# Designing a nanobody against a Pseudomonas aeruginosa Hpt domain

The target is an Hpt domain-containing protein from Pseudomonas aeruginosa: MTPDQMRDASLLELFRLEAEAQTQVLNAGLMALERSPTQADQLEACMRAAHSLKGAARIVGLDAGVRVAHVMEDCLVEAQDGRQC

The starting binder is a 121-residue nanobody: QVQLVESGGGLVQAGGSLRLSCAASGYTDSILAMGWFRQAPGKEREGVAAMTLASGVTLYADSVKGRFTISRDKGKNTVYLQMDSLKPEDTATYYCAAIEVDDGGFIIAHWGQGTQVTVSS

In silico complex, binder last:
């Protein structure tokens, strides 16, 4: 059972802002990977951003954001294995 | 398993400052945020400050805004709480928390053992 130690909208706002920040990181990283799809450091950064976005979107109840982050995560795993997304 | 170790508590006069530290170890890859909560005797535990680990977004309780600052070491799972302009009502046990989420969207909080802060008038 998950306790909620911050009972107002402040925790939701924290993770809403985090989701916005991680979306920007992911967008920039995906643009870089479009030109150079096997850059290991960019793939890793995008994976971290997608994971963080999925977590933040789940907390705020943003279902579309969770689905988008999940699809992006799958594509990035495929790219790490050398497969086209 | 995540382990959290707080340090830096103590006795200080009103108007003084303290700096709390919290080091996270163990299974930390899924931690989304870290923060500080406090509990005074006979009172409910309350949130003080929190910070997301990926972007560094911060949040403060209204009662500590402008006096407390949460921060972290670059590339480490150590967070700090700088407490300035301390008041007697800040007296409490301060707990570090590490926040993650499960697949169902429920928040999972991991807690340290706490460090005592006592502010004398």
């Amino acid at each position: 059972m998950t306790p909620d130690q911050m009972r107002d909208a402040s925790l939701l706002e924290l993770f809403r802002l985090e989701a916005e920040a991680q979306t920007q990181v992911l967008n920039a990283g995906l643009m870089a990977l479009e030109r150079s799809p096997t850059q290991a450091d960019q793939l890793e950064a995008c994976m971290r951003a997608a994971h963080s976005l999925k977590g933040a979107a789940r907390i705020v109840g943003l279902d579309a954001g969770v689905r988008v982050a999940h699809v992006m995560e799958d594509c990035l795993v495929e790219a790490q294995d050398g497969r086209q997304c | 398993q995540v382990q959290l170790v707080e340090s830096g508590g103590g006795l200080v006069q009103a108007g003084g400052s303290l700096r709390l530290s919290c080091a996270a170890s163990g299974y930390t890859d899924s931690i989304l945020a870290m923060g500080w909560f406090r509990q005074a005797p006979g009172k409910e535990r309350e949130g003080v400050a929190a910070m997301t680990l990926a972007s560094g977004v911060t949040l403060y309780a209204d009662s500590v805004k402008g006096r407390f600052t949460i921060s972290r070491d670059k590339g480490k799972n150590t967070v700090y709480l700088q407490m300035d302009s301390l008041k007697p009502e800040d007296t409490a046990t301060y707990y570090c928390a590490a926040i993650e989420v499960d697949d169902g969207g429920f928040i999972i909080a991991h807690w340290g053992q706490g460090t005592q802060v006592t502010v004398s008038s």

The site is helical, with a hydrophobic patch (target L11, L14, F15, L17, I59) bordered by polar residues such as E18, Q22, K54 and R58. All structures and binding effects here come from computation, not experiment. Numbering is sequential along each chain rather than by an antibody scheme. Every edit is in the binder and is made on the current lead, initially the starting nanobody.

## CDR2 and the flank of CDR3

Design 1: Would F to S at position 106 and I to S at position 108 be expected to raise or lower binding?

Result: Neither; binding likely stays about the same, so the lead stands. Neither original CDR3 side chain holds a steady contact, and S108 only grazes target M6, so there seems little to lose.

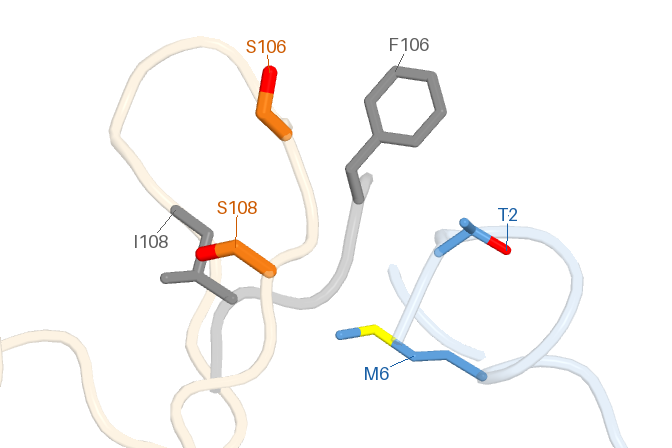
Serines at 106 and 108 with target T2 and M6; close-ups show old side chains gray, new ones orange and target residues blue. The close-ups each come from a single predicted structure, whose polar contacts are dashed; the text follows the consensus of the predictions, so the two can differ.

Design 2: What is the verdict on V to I at position 57 and I to M at position 108?

Result: Predicted neutral, and not kept. In CDR2, I57 retains valine's packing on target L14 and L17 and adds E18, without evident benefit. Position 108 still lacks a steady partner.

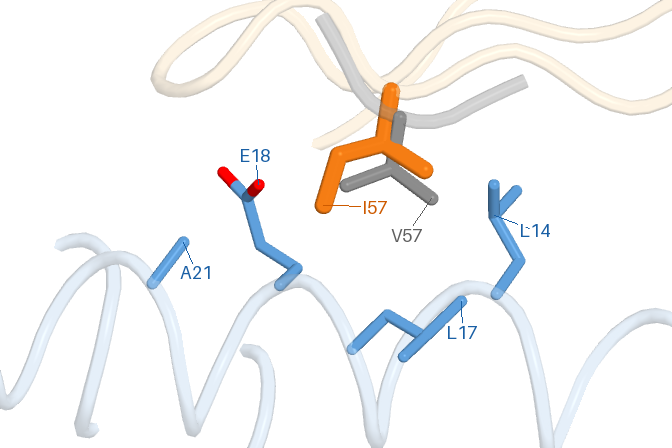
V to I at 57, with target L14, L17 and E18.

Design 3: Do S to F at position 55 and G to K at position 105 leave affinity intact?

Result: No, predicted affinity drops, and the pair is discarded. Binder S55 hydrogen-bonds to target E18 and Q22, while G105 brushes R58. The variant has no reliable pose, but losing the hydroxyl or bringing lysine near arginine could each hurt.

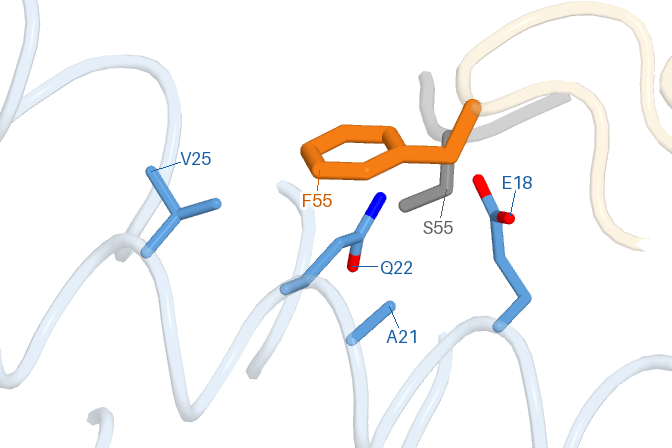
S to F at 55, with target E18 and Q22.

Design 4: Should V to L at position 57 with L to S at position 59 be considered a downgrade?

Result: No, a predicted upgrade, and it becomes the current lead. Position 57 shifts from target L14 and L17 to L17 and E18, while 59 releases S10 but keeps L14. Elsewhere, hydrogen bonds form from binder D29 to target H51 and binder W111 to target D4. The nanobody may seat better overall, though neither edit is tested alone.

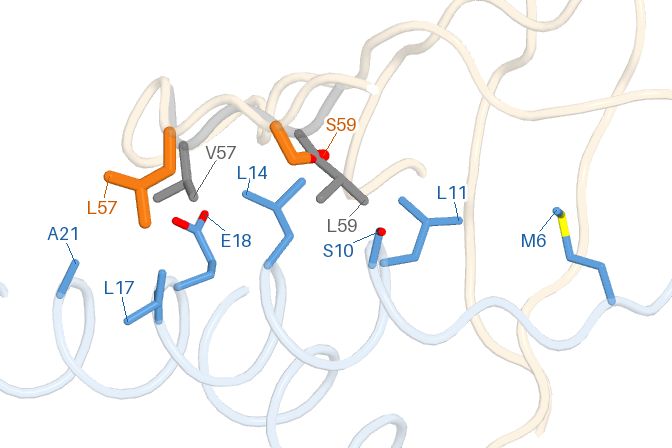
Leucine at 57 and serine at 59, with target S10, L14, L17 and E18.

## The L17–E18 patch and the I59 side

Design 5: Would L to V at position 57 and V to I at position 101 be expected to raise or lower binding?

Result: Lower it, most likely, so the lead stays. V57 returns to target L14 and L17, and I101 in CDR3 meets the same G55, R58 and I59 as valine. The D29 bond gained with the previous design disappears, which may contribute.

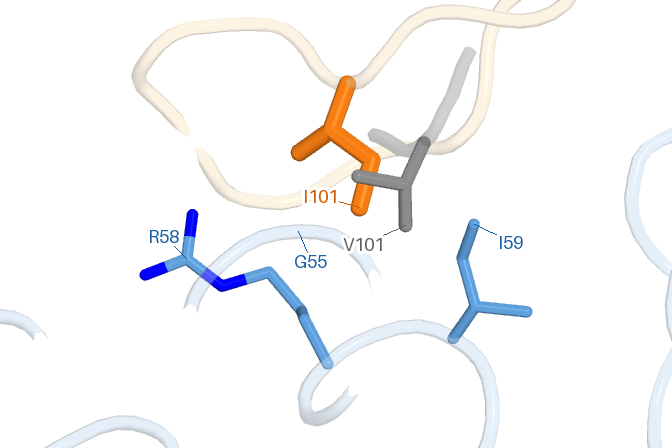
V to I at 101, with target G55, R58 and I59.

Design 6: What is the verdict on S to I at position 55 and I to V at position 99?

Result: Strongly detrimental in the prediction, and rejected. No dependable pose emerges. Isoleucine cannot supply serine's side-chain hydrogen bonds, and shortening CDR3 residue 99 could weaken its packing on target L11 and F15.

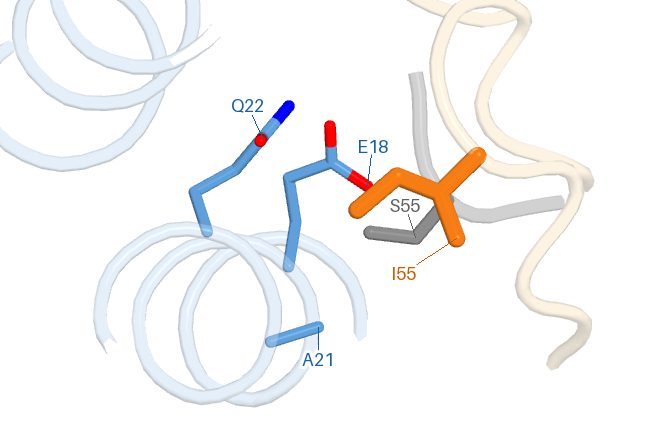
S to I at 55, with target E18 and Q22.

Design 7: Do L to S at position 57 and G to R at position 105 leave affinity intact?

Result: No, computed affinity falls sharply, and the lead is unchanged. The pose is uncertain, but serine would offer little to cover target L17, and arginine could be crowded or repelled beside target R58.

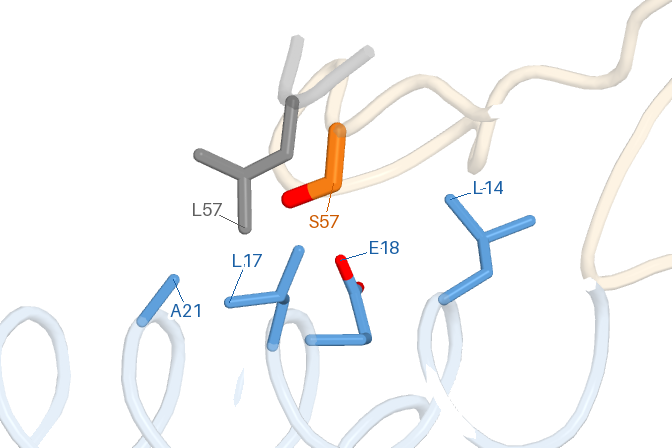
L to S at 57, with target L17 and E18.

## The CDR3 loop and the polar rim

Design 8: Is D to Y at position 103 with A to V at position 109 a downgrade?

Result: No, a modelled upgrade, and the new lead. Binder D103 barely reaches target R58. In a shifted pose, Y103 packs on target H70, hydrogen-bonds to D74 and makes backbone hydrogen bonds with K54 and H70. Position 109 trades a backbone bond with target D4 for packing on M1. Tyrosine's ring and hydroxyl plausibly suit this rim, although the two edits share the credit.

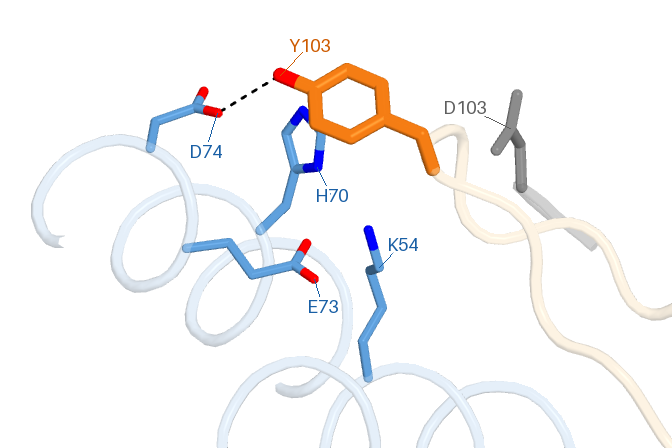
D to Y at 103, the old binder laid onto the new pose, with target K54, H70 and D74.

Design 9: Would A to S at position 54 and G to N at position 105 be expected to raise or lower binding?

Result: Probably lower it, so neither is kept. Binder S54 turns a glancing contact with target S52 into a hydrogen bond, and N105 adds packing to glycine's backbone bond with target R58. However, binder T52 loses target F15, V101 loses H51, and Y103 loses its K54 bond. Local gains apparently cost contacts elsewhere.

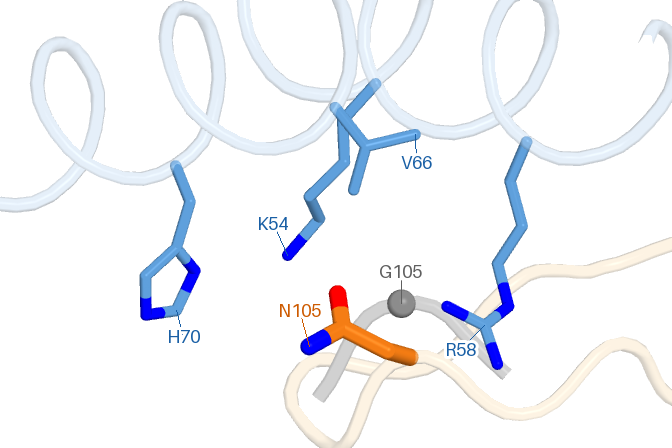
G to N at 105, with target K54, R58 and H70.

Design 10: What is the verdict on S to T at position 55 and I to D at position 99?

Result: Neutral in the model, leaving the lead in place. T55 keeps a hydroxyl and one bond to target E18, though not the Q22 bond. D99 abandons target F15 for a hydrogen bond to M1's backbone. New CDR3 contacts with target G55 and R58 may offset the losses.

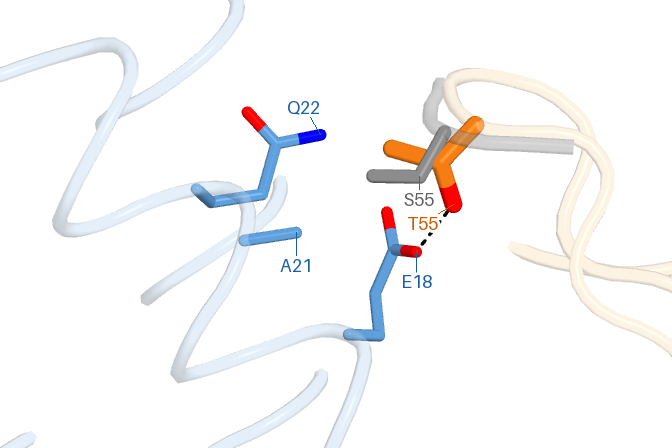
S to T at 55, with target E18 and Q22.

Design 11: Do L to Y at position 32 and S to K at position 55 leave affinity intact?

Result: No, predicted affinity drops steeply, and both are discarded. No convincing pose is found. In CDR1, L32 lies against target S52 and G55, where tyrosine may not fit. Lysine removes the hydroxyl at 55, and its charge, opposite to target E18's, does not rescue the pair.

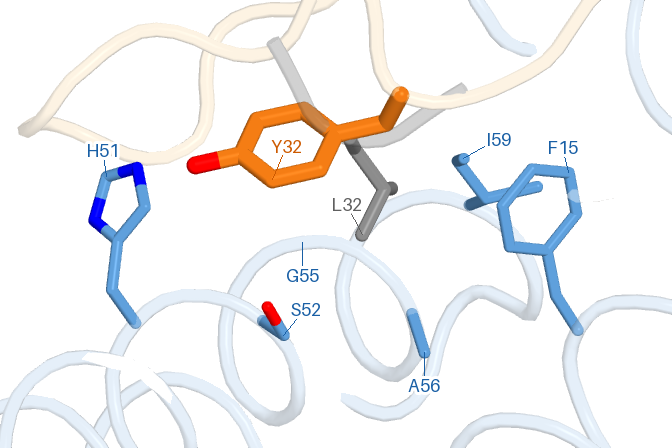
L to Y at 32, with target F15, S52 and G55.

Design 12: Is G to D at position 104 with V to Y at position 109 a downgrade?

Result: No, essentially a lateral move in the prediction, and not adopted. Like glycine, D104 only skims target R58, while 109 exchanges target M1 for M6. Both positions seem peripheral.

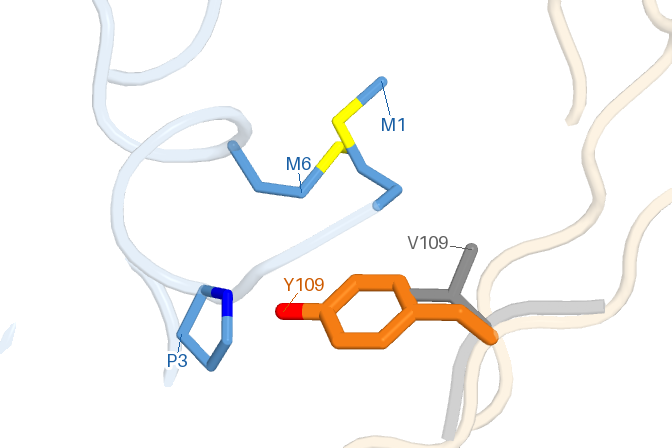
V to Y at 109, with target M1 and M6.

## Around target F15 and G55

Design 13: Would L to I at position 32 and I to W at position 99 be expected to raise or lower binding?

Result: Raise it, most likely, making this the current lead. I32 keeps target G55 but releases S52. Where I99 touches only target F15, W99 spans L11, F15 and I59, and binder D102 gains a backbone bond to target K54. The broad indole plausibly covers the hydrophobic patch better, though its effect is not isolated.

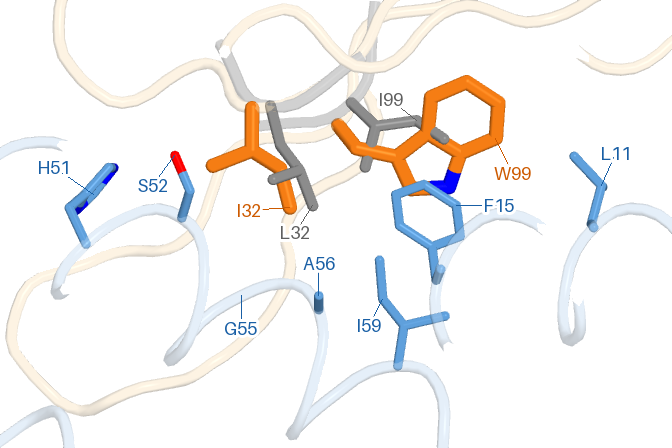
Isoleucine at 32 and tryptophan at 99, with target L11, F15, G55 and I59.

Design 14: What is the verdict on T to R at position 52 and Y to S at position 103?

Result: Predicted to be severely detrimental, so the lead holds. The complex has no trustworthy pose. Binder T52 packs on target L14, F15 and E18 and hydrogen-bonds to E18, in a spot probably too tight for arginine. Serine at 103 likely cannot replace tyrosine's reach to target H70 and D74.

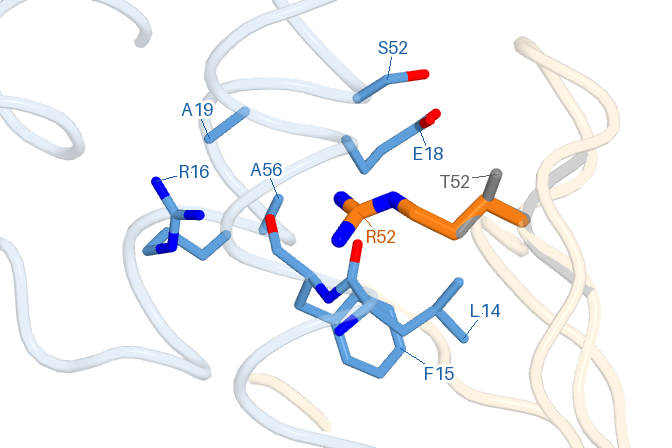
T to R at 52, the variant laid onto the earlier pose, with target L14, F15 and E18.

Design 15: Do D to K at position 29 and V to P at position 101 leave affinity intact?

Result: No, modelled affinity drops, and neither is retained. K29 loses aspartate's faint contact with target H51. P101 keeps valine's packing on target H51, K54 and G55 and adds R58. The loop gains backbone bonds to R58 but loses those to K54 and H70, suggesting that proline reshapes it.

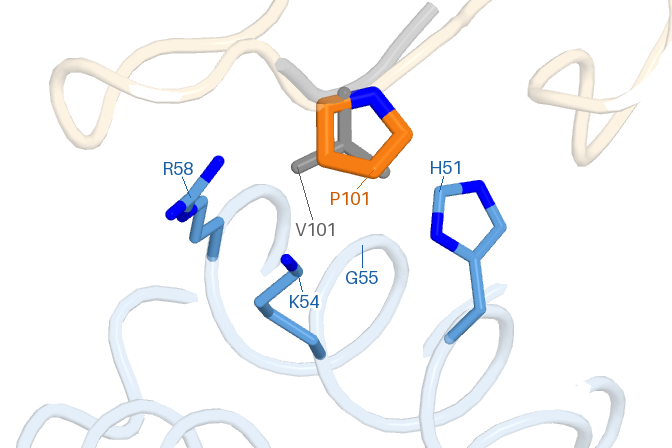
V to P at 101, with target H51, K54, G55 and R58.

Design 16: Is L to M at position 57 with V to S at position 101 a downgrade?

Result: Yes, a predicted downgrade, and it is set aside. M57 keeps target L17 but loses E18. S101 swaps valine's packing for a backbone bond to target H51, and binder D102 loses its K54 bond. Reduced packing is a plausible cause.

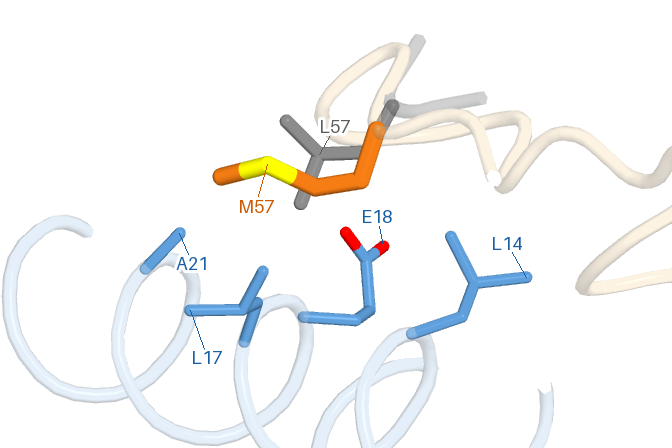
L to M at 57, with target L17 and E18.

## What the target wants

Design 13 is the best overall, predicted to bind far better than the start, with a confidently modelled interface. It carries I32, L57, S59, W99, Y103 and V109: QVQLVESGGGLVQAGGSLRLSCAASGYTDSIIAMGWFRQAPGKEREGVAAMTLASGLTSYADSVKGRFTISRDKGKNTVYLQMDSLKPEDTATYYCAAWEVDYGGFIIVHWGQGTQVTVSS

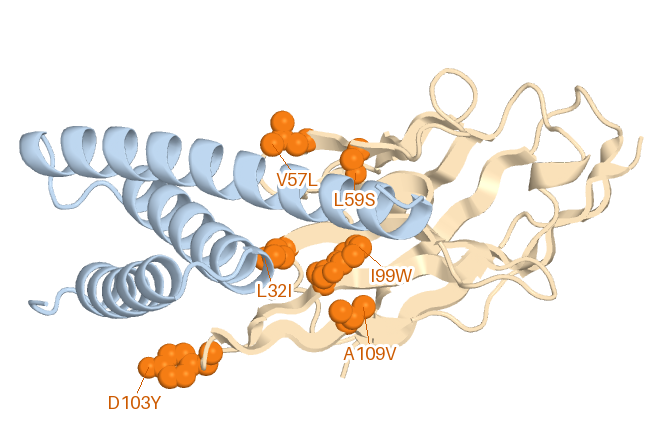
The final complex, target pale blue and binder pale orange, with side chains that differ from the start as orange spheres.

Because edits come in pairs, preferences at single positions are inferences. The predictions favor tryptophan at binder position 99 over target L11, F15 and I59, and tyrosine at 103 reaching H70 and D74. Against target G55, they favor compact aliphatic side chains: isoleucine at 32 and valine at 101. In CDR2, they favor small hydroxyl residues at 52 and 55 facing target E18, and leucine at 57 on L17, paired with serine at 59.

Positions 104, 106, 108 and 109 appear tolerant. The predictions argue against bulky residues without a hydroxyl at 52 or 55, replacing binder G105 or V101, and adding local contacts at the expense of CDR3's backbone bonds to target K54 and H70.